Biochemist: The target is nucleoside diphosphate kinase.

Target sequence: METTLILLKPDCITKGRAGEVIKRFEAAGLKIRGVKMIALSEVVLKEHYAHIASKPFFPEVQSFMQGSPVIALALEGENAIGQVRDLLGPTDSKKAAPGTIRGDFGVDVMVNVVHASDSPENAKLELARFFKDGEIFDYARV

Starting minibinder: GKTFFERLVEKYSDEELREILPEFREMLRIGAEDPNAKGPNSIDFREAAFSFVEVLERQLRENQ

A model of the two together, with the target as the first chain:
Amino acid sequence: METTLILLKPDCITKGRAGEVIKRFEAAGLKIRGVKMIALSEVVLKEHYAHIASKPFFPEVQSFMQGSPVIALALEGENAIGQVRDLLGPTDSKKAAPGTIRGDFGVDVMVNVVHASDSPENAKLELARFFKDGEIFDYARV
Amino acid sequence: GKTFFERLVEKYSDEELREILPEFREMLRIGAEDPNAKGPNSIDFREAAFSFVEVLERQLRENQ
Repeated sequence: METTLILLKPDCITKGRAGEVIKRFEAAGLKIRGVKMIALSEVVLKEHYAHIASKPFFPEVQSFMQGSPVIALALEGENAIGQVRDLLGPTDSKKAAPGTIRGDFGVDVMVNVVHASDSPENAKLELARFFKDGEIFDYARV
Repeated sequence: GKTFFERLVEKYSDEELREILPEFREMLRIGAEDPNAKGPNSIDFREAAFSFVEVLERQLRENQ
């Protein structure tokens, strides 16, 4: 079983899409192991977006990601990273097909509803970034 | 409506955008030569960088 990190971005939260997005993940057989609503700090955002933290446009990314609290999820499935990214569609919502989360609710490449880990290595780093020991639970889903 | 990157580039002068553009073109070039290159959100970053370069090039083409 594989666990991936999800952030429901400010556009997801402020447009009231959180329930529908979580519903789609569960309907696909993904198991929720952790959930937190958090206000993203500058420190956390610089860590999460480390590859662009020094770029002149980073303040705009930070301003967007701090536009509201976000919801972090830890989702488990046999191929959770791939399953989630298939449900989301391409990163650029303008290219996402209807029926995908980004195709139905997204706007563009940044305002795209959901962040999801793109590899097992990044999922491990991102889960540790957002969840402390004891905040990810093991239980049976039926 | 305008995309995130279309709104973002309006906040900068053409000269500032010209300084940024080669940096992003180089990142795309490196990614194309090594598709296994890894980093935080590398897939999302590549698509975002591609979209950003498209917007930058369009903005800088509008002169005179």

Structural biologist: Every structure and every effect on binding we discuss is computed, not measured.

Biochemist: What do the binder mutations D44P and E47G do together?

Structural biologist: The modelled interface deteriorates sharply. In the parent sequence, both residues sit in helix 3 and hydrogen-bond to target T91, while D44 also forms a salt bridge with target R85. The variant has no reliable pose. Lost polar contacts could be responsible, as could the tendency of proline and glycine to weaken helices.

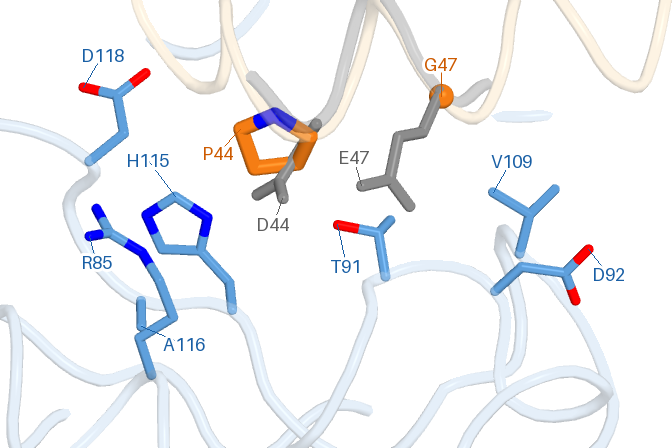
D44P and E47G near target R85, T91 and D92, with old side chains gray, new ones orange and target residues blue. Only one of the repeated predictions is pictured each time, with dashes for its possible hydrogen bonds; the text goes by what most predictions agree on, which may be fewer bonds.

Biochemist: And E47K alone?

Structural biologist: That design is less likely to bind, by the model. E47 hydrogen-bonds to the target backbone at T91 and D92, whereas the lysine variant cannot be placed confidently. Lysine's side chain cannot accept such bonds, which may explain the loss.

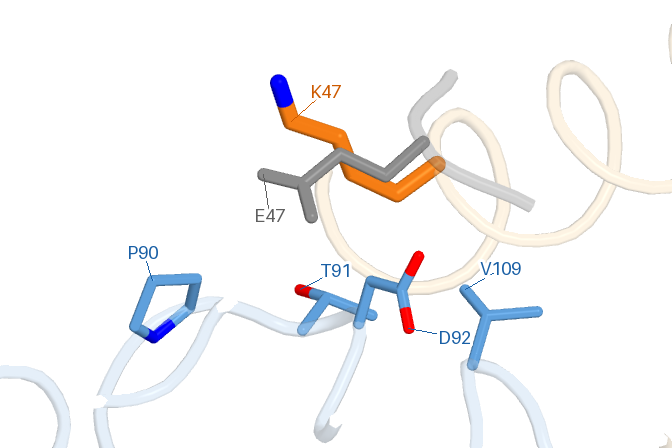
E47K beside target T91 and D92.

Biochemist: What about F5Y with I20M?

Structural biologist: The pair is predicted to destabilize the complex greatly. F5 in helix 1 rests against target V109, and I20 in helix 2 against target P56. An added hydroxyl or a more flexible chain might disturb these nonpolar contacts, but the new pose is too uncertain to say.

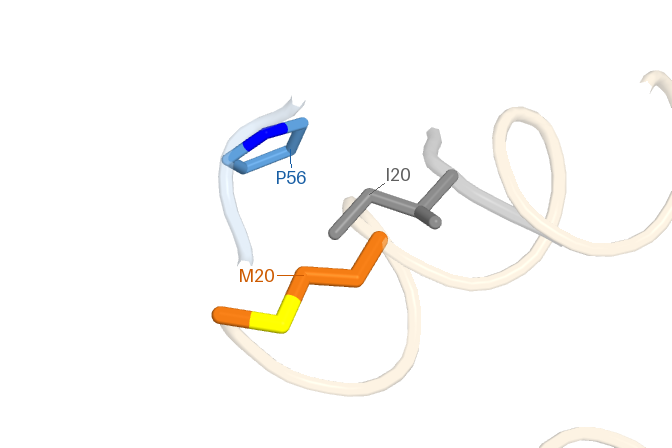
I20M beside target P56.

Biochemist: How does S51V fare?

Structural biologist: The modelled interface improves greatly, and this becomes the parent sequence. From helix 3, both serine and valine touch target V109, but valine probably suits that hydrophobic neighbor better than a hydroxyl does. Binder Y12 also gains contact with target F57.

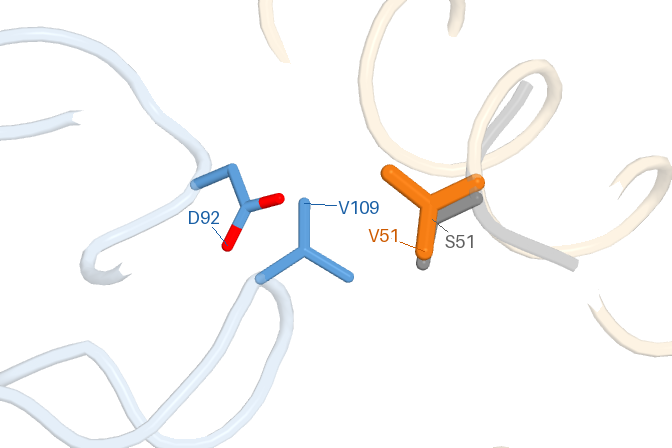
S51V near target D92 and V109.

Biochemist: Suppose we add E19A and E23D.

Structural biologist: Predicted binding is about the same, so neither is kept. Both lie in helix 2. Position 19 has no consistent target contact before or after, and the shorter aspartate at 23 preserves the salt bridge to target K55.

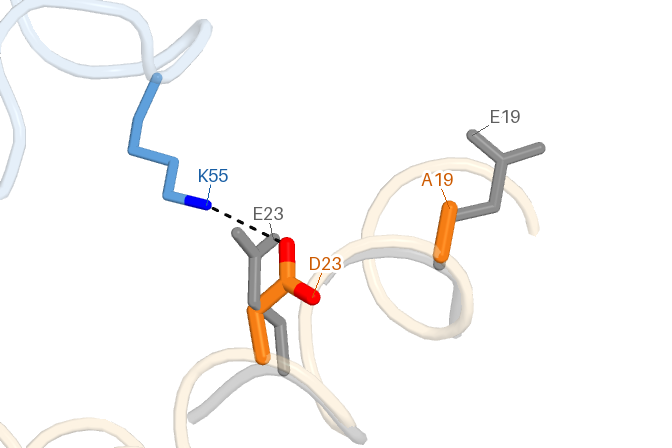
E19A and E23D, shown with target K55.

Biochemist: What happens with Y12F and P40I?

Structural biologist: They are predicted to stabilize the complex, and both loop mutations join the parent sequence. F12 gives up tyrosine's hydrogen bond to the backbone of target P56 but still lies against P56 and F57. I40 touches target H51, as proline does, while binder F45 loses contact with target I52. Greater hydrophobicity may help, though neither mutation can be credited separately.

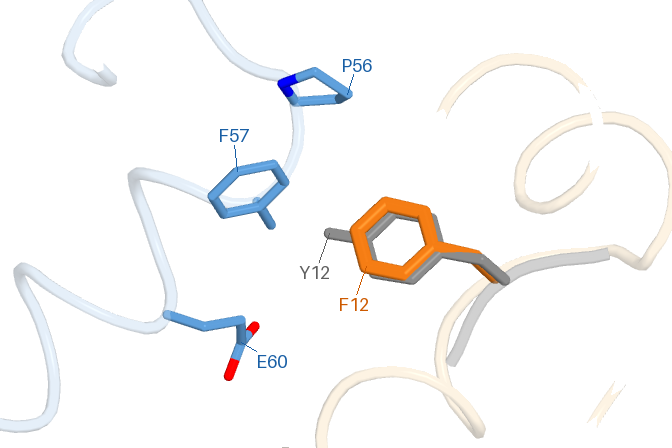
Y12F near target P56, F57 and E60.

Biochemist: And E16Q with E23D?

Structural biologist: The modelled interface holds steady, and the parent sequence stays. Neither residue at 16, in helix 2, makes lasting contact with the target, and D23 still pairs with target K55.

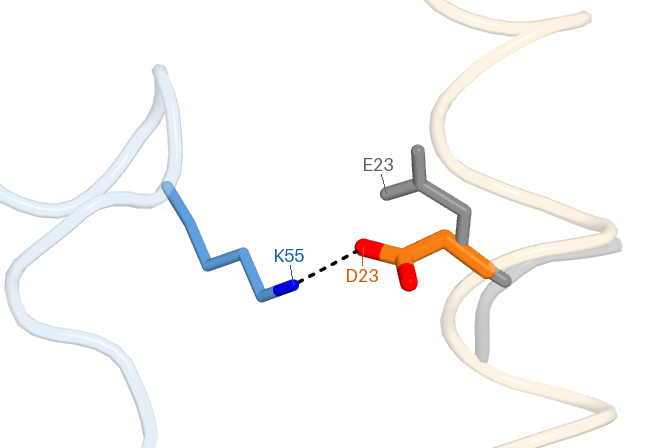
E23D beside target K55.

Biochemist: What does E23D do by itself?

Structural biologist: It leaves predicted binding essentially unchanged and is not adopted. Either acid reaches target K55, so side-chain length seems unimportant here.

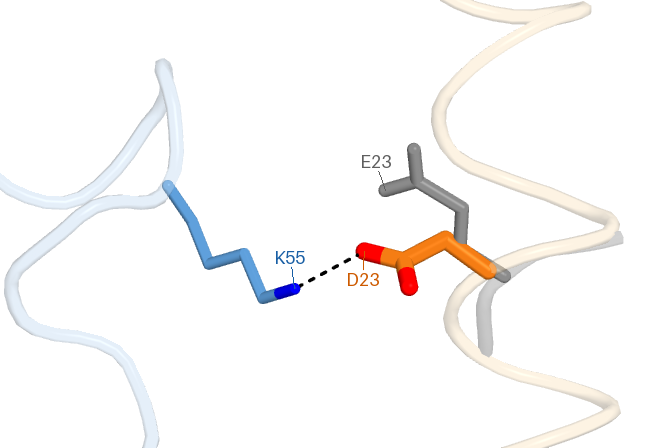
Target K55 with the binder mutation E23D.

Biochemist: How about F5Y with L8A?

Structural biologist: By the model, this design is far less likely to bind. L8 in helix 1 touches target F57 and E60, but alanine reaches only E60. Y5 keeps target V109 and adds F57, and binder F45 regains target I52, yet these gains do not compensate. Lost leucine packing or a poorly accommodated hydroxyl could be the cause.

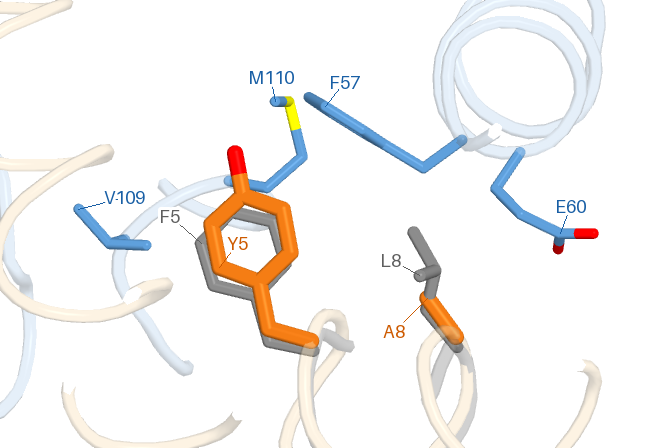
F5Y and L8A near target F57, E60 and V109.

Biochemist: What is the effect of F45T?

Structural biologist: The modelled interface deteriorates. The F45 ring in helix 3 leans on target H51, which threonine only grazes. That loss apparently outweighs a new contact between binder I43 and target R85.

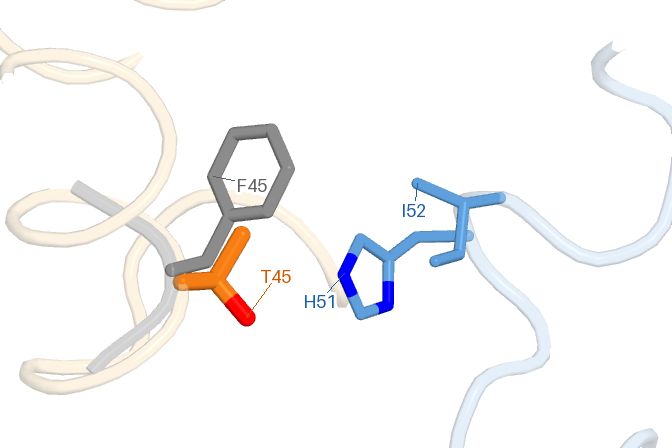
F45T near target H51 and I52.

Biochemist: And F45V?

Structural biologist: It is also predicted to destabilize the complex. Valine retains contact with target H51, and binder S42 gains a hydrogen bond to target D118, so the contacts alone do not explain it. Taken with threonine, it suggests that small, beta-branched residues replace this ring poorly.

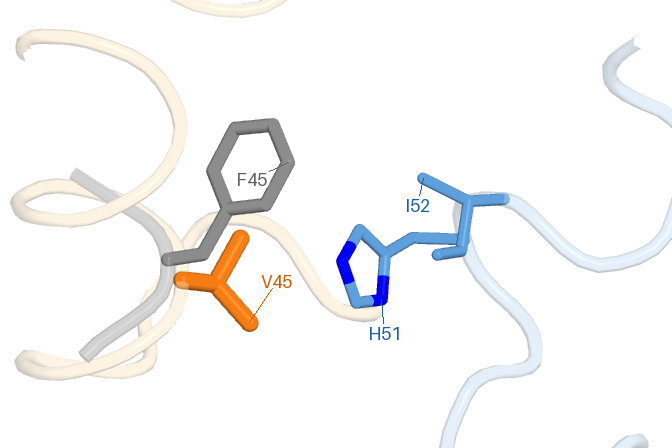
F45V beside target H51 and I52.

Biochemist: What comes of combining F12I and E47W?

Structural biologist: Binding becomes much less likely, by the model. In the parent sequence, F12 meets target P56 and F57, and E47 meets target T91; the variant finds no dependable pose. Removing the ring at 12 or crowding a polar patch with tryptophan could each contribute.

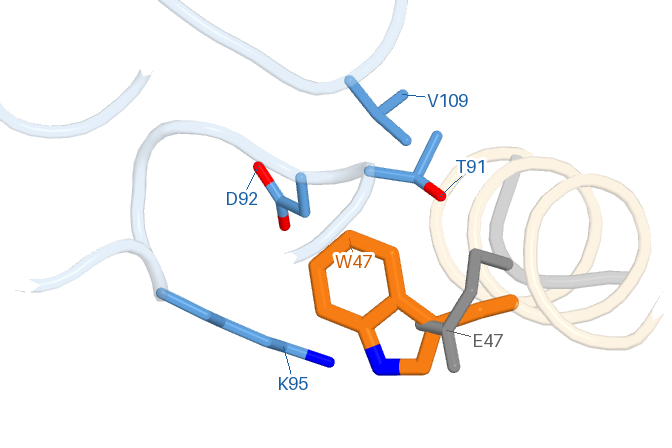
E47W near target T91, D92 and K95, with the variant overlaid on the parent's pose.

Biochemist: What about K11R?

Structural biologist: The predicted effect is neutral, so lysine stays. Either residue reaches from helix 1 to form a salt bridge with target E60, suggesting the two positive side chains are interchangeable.

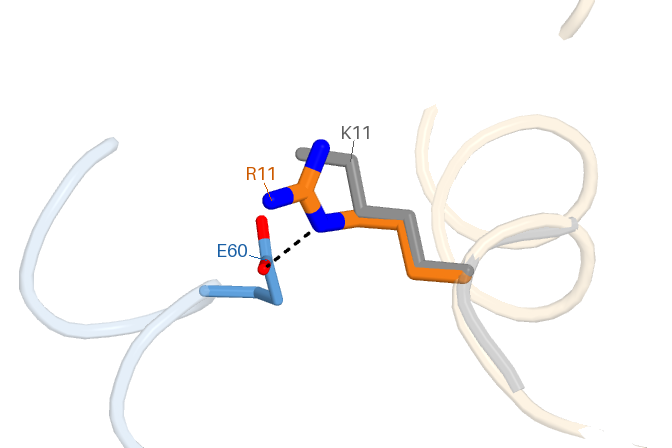
K11R beside target E60.

Biochemist: How do L8E and F45Y fare together?

Structural biologist: The modelled interface deteriorates severely. E8 loses leucine's contact with target F57 and brings a negative charge close to target E60, against which binder K11 no longer packs. Y45 keeps target H51 and adds I52, and some contacts appear elsewhere. Repulsion and lost packing at 8 are plausible causes, but tyrosine's share is unknown.

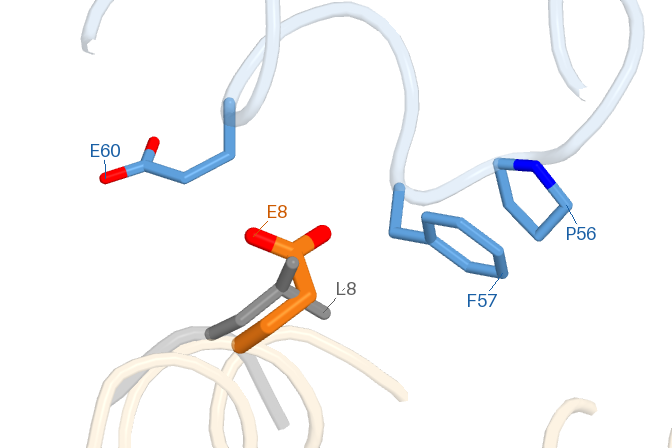
L8E near target P56, F57 and E60.

Biochemist: And E47D?

Structural biologist: The design is about as likely to bind as its parent, by the model, and is not kept. Aspartate maintains contact with target T91 and adds a hydrogen bond to it, while binder I43 picks up target R85. Either acid seems to suit this site.

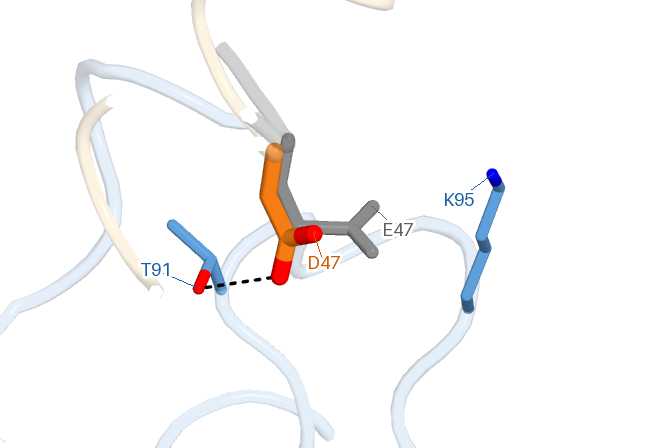
E47D near target T91 and K95.

Biochemist: What does L8I do?

Structural biologist: The complex's predicted stability hardly moves, and leucine remains. Isoleucine touches target F57 and E60 just as leucine does, presumably supplying similar hydrophobic bulk.

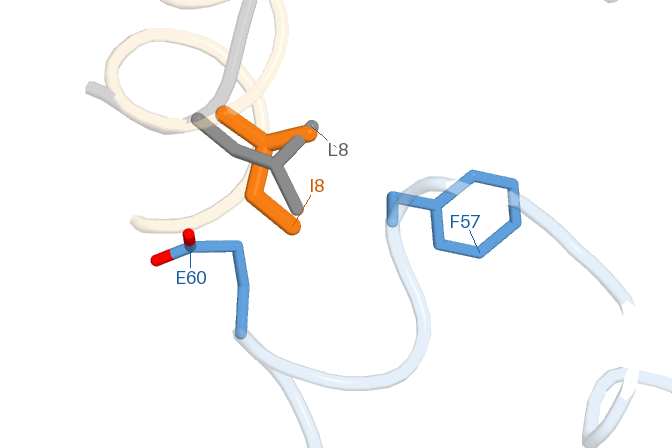
L8I beside target F57 and E60.

Biochemist: How about F24V?

Structural biologist: The modelled interface improves, and V24 enters the parent sequence. Both side chains contact target F57 from helix 2. Meanwhile, binder F4 loses contact with target V111, binder E23 its salt bridge to target K55, and binder I43 its backbone hydrogen bond to target D118. The smaller residue may fit more comfortably, but the contacts do not explain the gain.

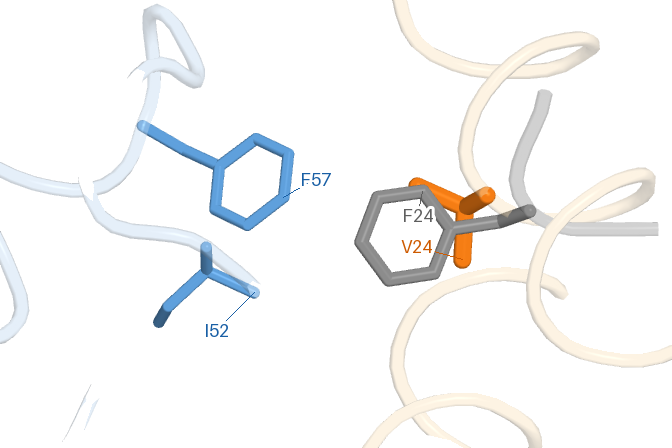
F24V near target I52 and F57.

Biochemist: What happens with F5A and M27R?

Structural biologist: They are predicted to destabilize the complex strongly. F5 sits against target V109 and M27, in helix 2, against target K55, but the variant's placement is uncertain. Alanine removes hydrophobic surface and arginine may repel that lysine; the effects cannot be separated.

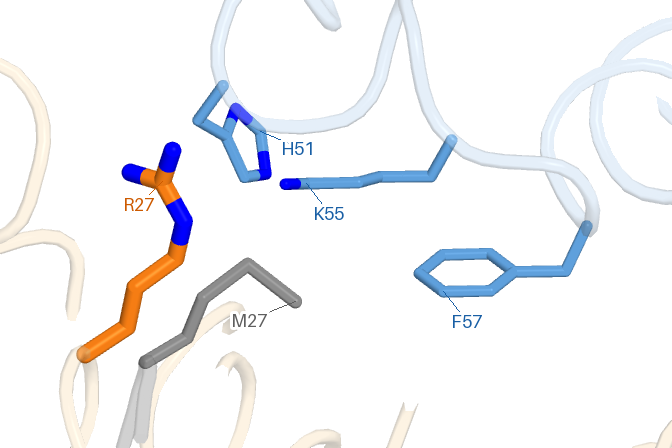
M27R near target H51, K55 and F57.

Biochemist: Which design is best overall?

Structural biologist: The one carrying Y12F, F24V, P40I and S51V. By the model, it is far more likely to bind than the start, and its interface is confidently predicted.

Its sequence: GKTFFERLVEKFSDEELREILPEVREMLRIGAEDPNAKGINSIDFREAAFVFVEVLERQLRENQ

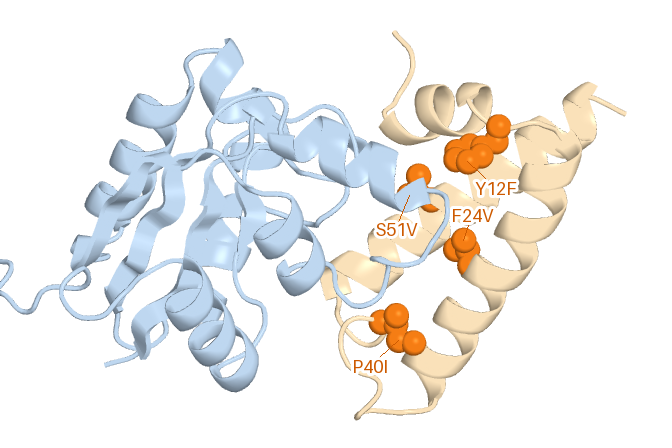
The final complex, with the target pale blue, the binder pale orange and side chains that differ from the start as orange spheres.

Biochemist: So what does this target want from a binder?

Structural biologist: The predictions favor broad hydrophobic coverage. Binder F4 lies against target E60, V61, F64 and M110. Binder L8, F12, I20, V24 and F52 gather around target F57, while binder F5, A48 and V51 cover target V109. Valine in place of serine at 51 is the clearest single gain. Bigger is not always favored: valine outperforms phenylalanine at 24, although beside target H51, where binder I40 also sits, F45 outperforms valine and threonine.

Among polar contacts, the favored design keeps D44 against target R85 and T91, an acid at 47 beside target T91, and a positive residue at 11 opposite target E60. Swaps that preserve charge at 11, 23 and 47 make little predicted difference.

The predictions argue against lysine at 47 and small, beta-branched residues at 45. Less certainly, since the evidence comes from paired mutations, they disfavor replacing F5, shrinking or charging L8, putting like charges beside target E60 or K55, and introducing proline, glycine or tryptophan where helix 3 meets target T91.